# Antibody Fv mutations against a Thiotrichales glyoxalase

The target is a glyoxalase from Thiotrichales.

Target sequence: MLETLKKPGRFCWNGLVTHDVDGAKQFYSELFGWQMEDTVCGEMSLTILSVDGDEIGDIMKMPEDVGETPSMWGGYVTVEDVDLSAARAVKMGGAICVPAQDIPDCGRFCVIKDPQGAMLSLFSHSK

Starting Fv, with heavy (HC) and light (LC) chains each numbered sequentially: VH: QVQLVQSGAEVKKPGASVKVSCKASGYILYFLPIHWVRQAPGQRPEWMGWIIFLDGRTKYSQKFQDRVNLTRDTSASTVFMELINLRFEDTAIYYCIRTYGKNPWGQGTLVTVSS VL: EIVLTQSPLSLPVTLGQPASISCRSSQDLRDSDGDNILNWFQQRPGQSPRRLIYKGSNRISGVPDRFSGSGSGTDFTLRISRVEAEDIGVYYCMQHIQVPLTFGQGTRLEIK

All structures and binding outcomes here were computed, and none was measured.

## Step 1: HC G26->R / HC Y30->Q / LC Y54->W

This combination ranked lower than the starting design. It added a charge and removed an aromatic ring in CDR-H1, and enlarged a ring in the LC framework. Neither version had a reliable placement on the target, so contacts could not explain the drop.

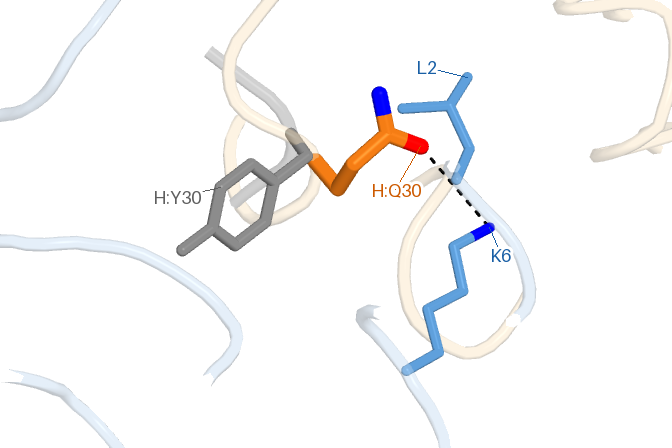
HC Y30->Q near target L2 and K6, with the old binder laid onto the new pose (old side chain gray, new orange, target residues blue). Dashes in these pictures mark polar contacts in a single prediction; the description keeps to bonds found in a majority of the models.

## Step 2: HC F31->H

The predicted effect was negative. Histidine made this CDR-H1 position more polar while keeping a ring, but the binding mode remained uncertain.

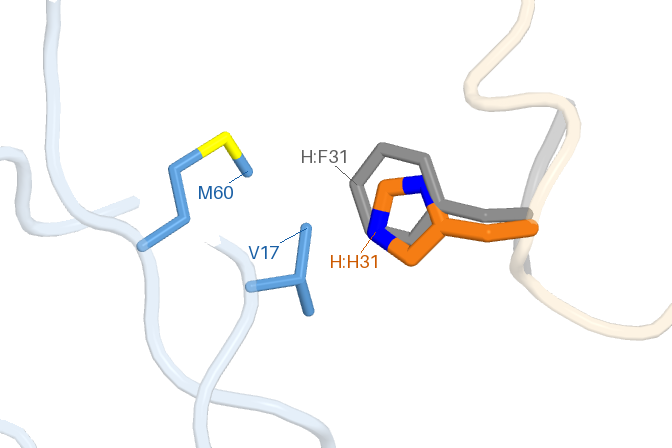
HC F31->H beside target V17 and M60.

## Step 3: LC Y54->H

A smaller ring at this framework position was computed to be unfavorable. Again, there was no dependable pose to interpret.

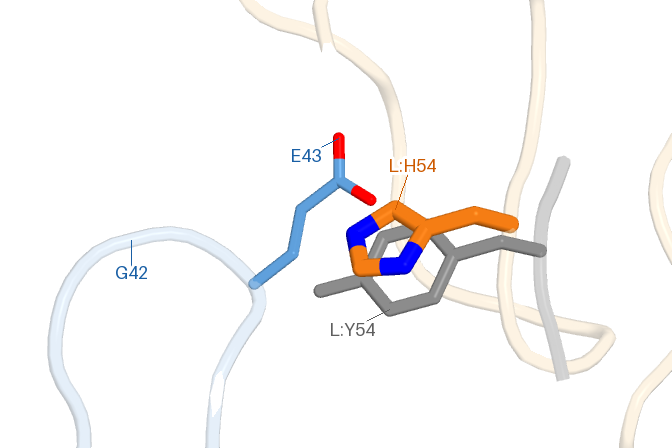
LC Y54->H beside target G42 and E43.

## Step 4: HC F31->S

Serine also ranked lower. Removing the CDR-H1 ring altogether left the docking unresolved, and the starting sequence remained the working design.

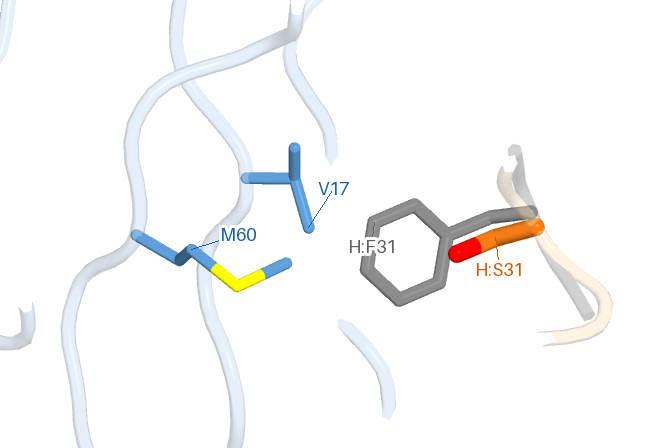
HC F31->S with target V17 and M60.

## Step 5: HC L29->N / HC F31->H / HC L32->Y

These CDR-H1 mutations were predicted to boost binding greatly, and they became part of the working design. The Fv now had a well-defined pose. HC H31 rested against target V17 and M60, HC Y32 lay against target M44, M60 and P63, and HC N29 only grazed the two methionines.

Flexible methionine side chains accommodate flat rings well, which may explain the fit on this hydrophobic patch. No single mutation could be credited, though. HC F31->H had ranked lower by itself in step 2, so the gain needed at least one of its companions.

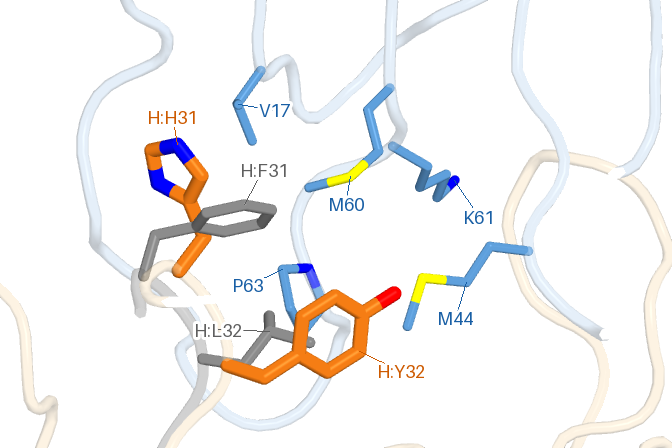
HC F31->H and HC L32->Y with target V17, M44, M60, K61 and P63.

## Step 6: LC V99->A

The predicted effect was neutral, and valine was retained. Both side chains merely brushed target D65 from CDR-L3, although HC H35 lost its packing against that aspartate. The extra bulk of valine apparently contributed little.

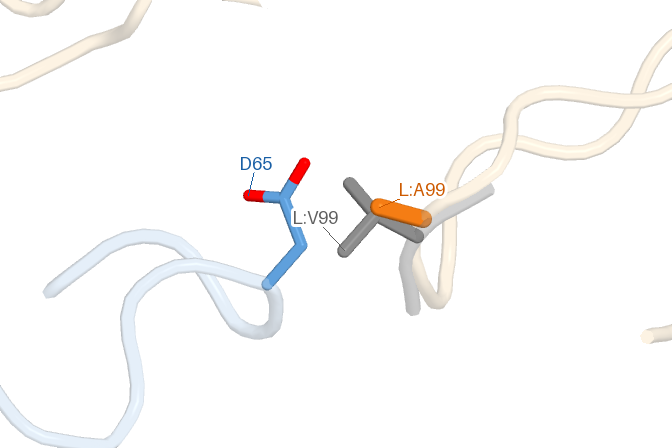
LC V99->A next to target D65.

## Step 7: HC Y30->H / HC Y32->A / HC L54->I

The variant was predicted to bind worse and was dropped. In CDR-H1, HC Y30 had hydrogen-bonded to target Y76 while contacting target V98, F109 and V111. The shorter histidine lost Y76 and V111. Alanine at HC 32 still reached target P63, but neither M44 nor M60.

In CDR-H2, HC I54 kept the leucine's contacts with target V111 and M119 and added V98. HC T99 also gained a hydrogen bond to target D65. Losing the tyrosines plausibly outweighed these gains, though the mutations were not tested separately.

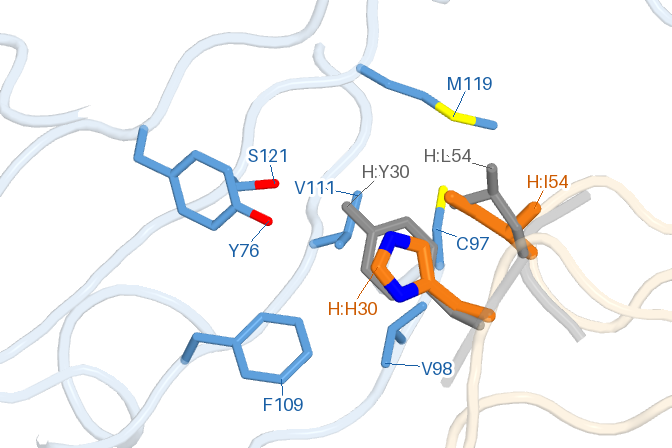
HC Y30->H and HC L54->I among target Y76, C97, V98, F109, V111, M119 and S121.

## Step 8: HC F53->P

Proline in CDR-H2 ranked higher and was carried forward. The phenylalanine had leaned on target P99, whereas proline made only light contact with target C97 and V98. Meanwhile, framework residue HC R72 gained a hydrogen bond to the backbone of target C97.

Removing the bulky ring may have let the arginine approach that strand, and proline may also have stiffened the loop. The benefit therefore seemed to be indirect.

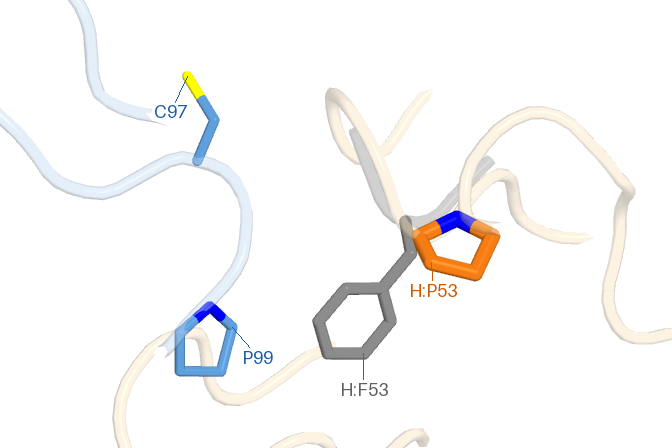
HC F53->P near target C97 and P99.

## Step 9: HC Y27->K

This CDR-H1 mutation was predicted to diminish binding sharply. The tyrosine had nestled against target I103 and F109, while lysine just skimmed target Q101. A flexible, charged side chain was probably a poor substitute for a ring on that nonpolar surface.

The HC Y30 hydrogen bond to target Y76 and the HC I52 contact with target V66 disappeared too. New interactions, from HC D55 to target M119 and from LC S32 to the backbone of target H19, did not compensate. Tyrosine stayed.

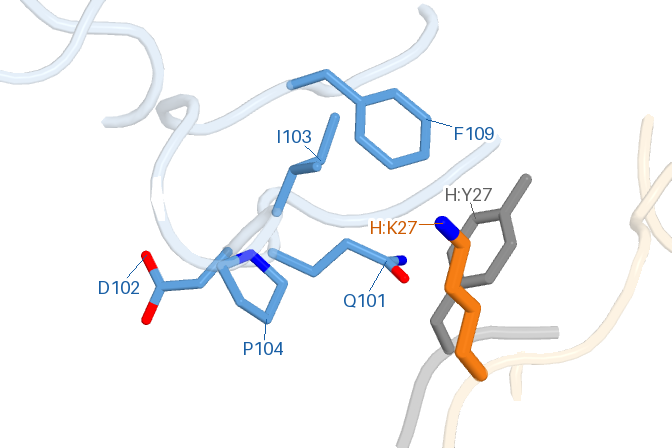
HC Y27->K with target Q101, D102, I103, P104 and F109.

## Step 10: LC D31->S

Serine in CDR-L1 was computed to be favorable and joined the working design. The aspartate had formed a salt bridge with target K61, but it also sat close to the negative charge of target E64. Serine gave up the bridge while staying against E64, and LC I37 gained contact with that glutamate.

The likely explanation was that relieving the repulsion was worth more than the salt bridge. A charged residue has to suit all of its neighbors.

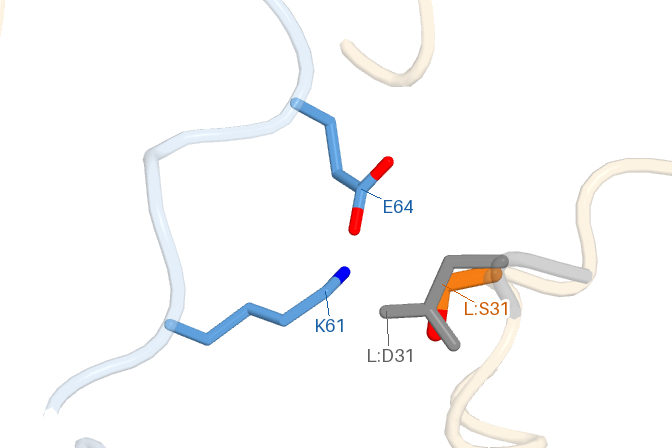
LC D31->S with target K61 and E64.

## Step 11: HC Y32->W

The larger ring ranked lower and was not kept. Tryptophan preserved the contacts with target M44 and P63 but lost M60, and HC R57 no longer lay against target T69. The indole may have fitted the patch less well and shifted the Fv.

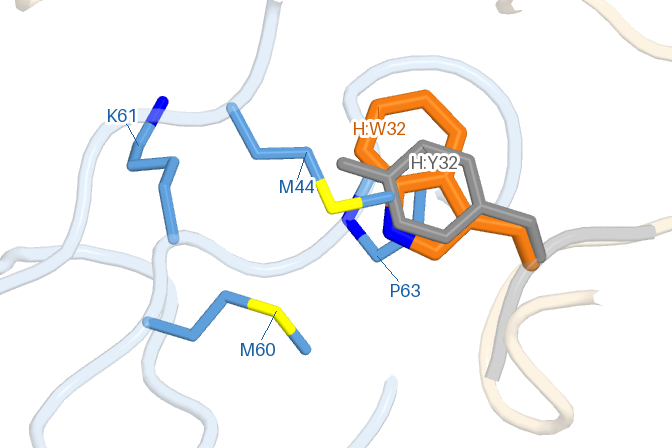
HC Y32->W among target M44, M60, K61 and P63.

## Step 12: HC W50->V

The predicted effect was strongly negative, so tryptophan stayed in CDR-H2. It had hydrogen-bonded to the backbone of target D65 and covered target V66, both in a short helix. Valine, much shorter and without a side-chain donor, held no consistent contact.

Hydrogen bonds appeared from the HC I28 backbone to target Q101 and from HC T99 to target D65, but they evidently could not replace the indole.

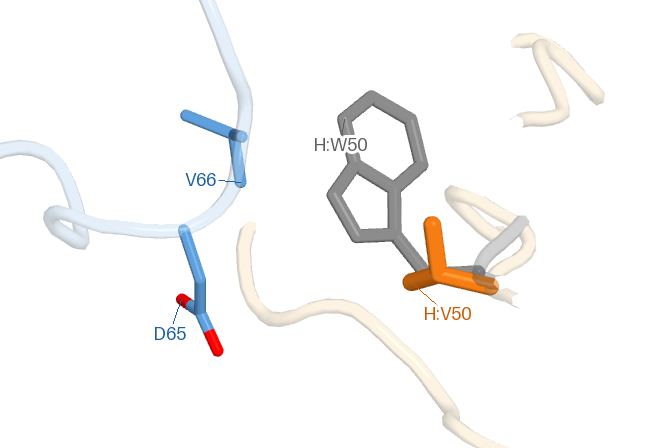
HC W50->V beside target D65 and V66.

## Step 13: HC T99->P / LC Y54->L / LC V99->F

This set ranked far lower and was discarded. Leucine at LC 54 lost the tyrosine's contact with target E43. In CDR-H3, HC P99 lost the threonine's faint contact with E43, keeping only a marginal one with target D65. LC F99, despite its size, only brushed target D65, V66 and G67.

Elsewhere, HC Y100 came away from target E43, HC Y32 from target M44, and HC R57 from target T69. Hydrogen bonds formed from HC Y32 to the target K61 backbone and from the HC K102 backbone to target E43. Poorer packing around E43 and M44 was a plausible cause, with no one mutation identifiable as responsible.

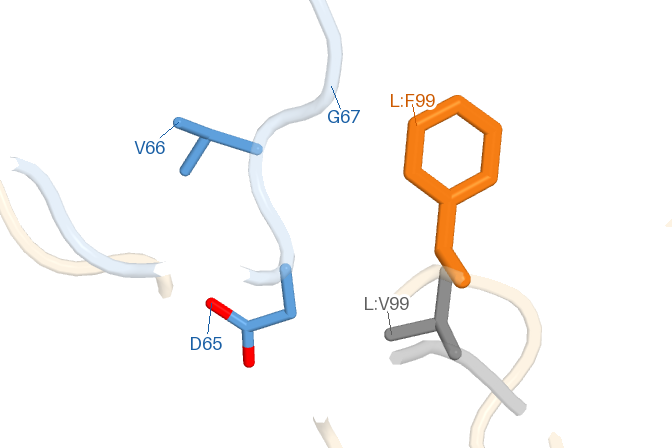
LC V99->F near target D65, V66 and G67.

## Step 14: HC L54->M / HC Y100->W / LC I97->F

These larger side chains were predicted to bind much worse and were not adopted. HC M54 kept target M119 but traded V111 for V98. In CDR-H3, HC W100 held target M44 but lost E43. In CDR-L3, LC F97 grazed only target E64, where isoleucine had also brushed D65.

HC Y32 lost target M60 as well. The two hydrogen bonds gained in step 12 reappeared, and LC V99 moved closer to target D65. The combined bulk may have disturbed an already snug fit.

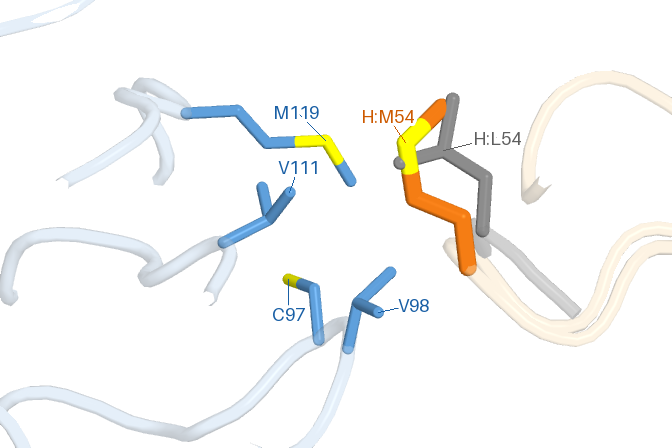
HC L54->M with target C97, V98, V111 and M119.

## The final design

The best design was the one from step 10, carrying HC L29->N / HC F31->H / HC L32->Y / HC F53->P / LC D31->S. It ranked far higher than the start and had a confidently predicted interface.

Final sequence: VH: QVQLVQSGAEVKKPGASVKVSCKASGYINYHYPIHWVRQAPGQRPEWMGWIIPLDGRTKYSQKFQDRVNLTRDTSASTVFMELINLRFEDTAIYYCIRTYGKNPWGQGTLVTVSS VL: EIVLTQSPLSLPVTLGQPASISCRSSQDLRSSDGDNILNWFQQRPGQSPRRLIYKGSNRISGVPDRFSGSGSGTDFTLRISRVEAEDIGVYYCMQHIQVPLTFGQGTRLEIK

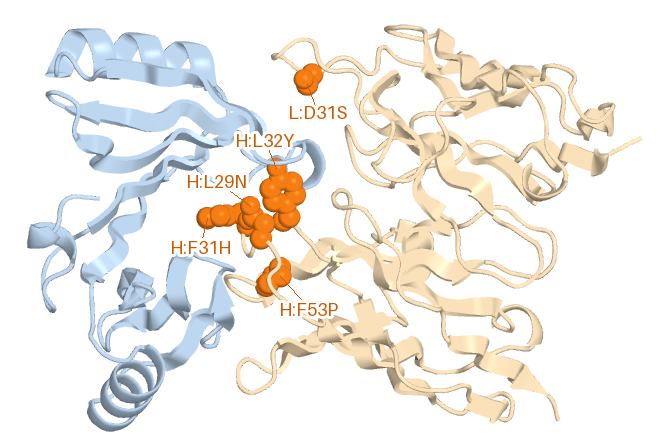
The whole final complex, with the target pale blue, the binder pale orange and side chains that differ from the start as orange spheres.

## What this target wants from a binder

The predictions favored CDR-H1 rings on the target's hydrophobic strands. HC Y27 covered target I103 and F109, and HC Y30 covered target V98, F109 and V111 while bonding to Y76. HC H31 and Y32 shared the patch formed by target V17, M44, M60 and P63. In CDR-H2, HC W50 supplied both a ring and a donor at target D65 and V66, HC L54 met target V111 and M119, and proline was preferred to phenylalanine at HC 53.

Near target E64, the models preferred a small neutral residue at LC 31. Target E43 was held by HC Y100, LC Y54 and a salt bridge from LC R51, although the evidence for keeping those tyrosines came only from combined mutations.

The predictions argued against lysine at HC 27, valine at HC 50, tryptophan at HC 32 and an acid beside target E64. They also warned against judging a design by its new hydrogen bonds, which repeatedly appeared in lower-ranking variants that had lost aromatic packing.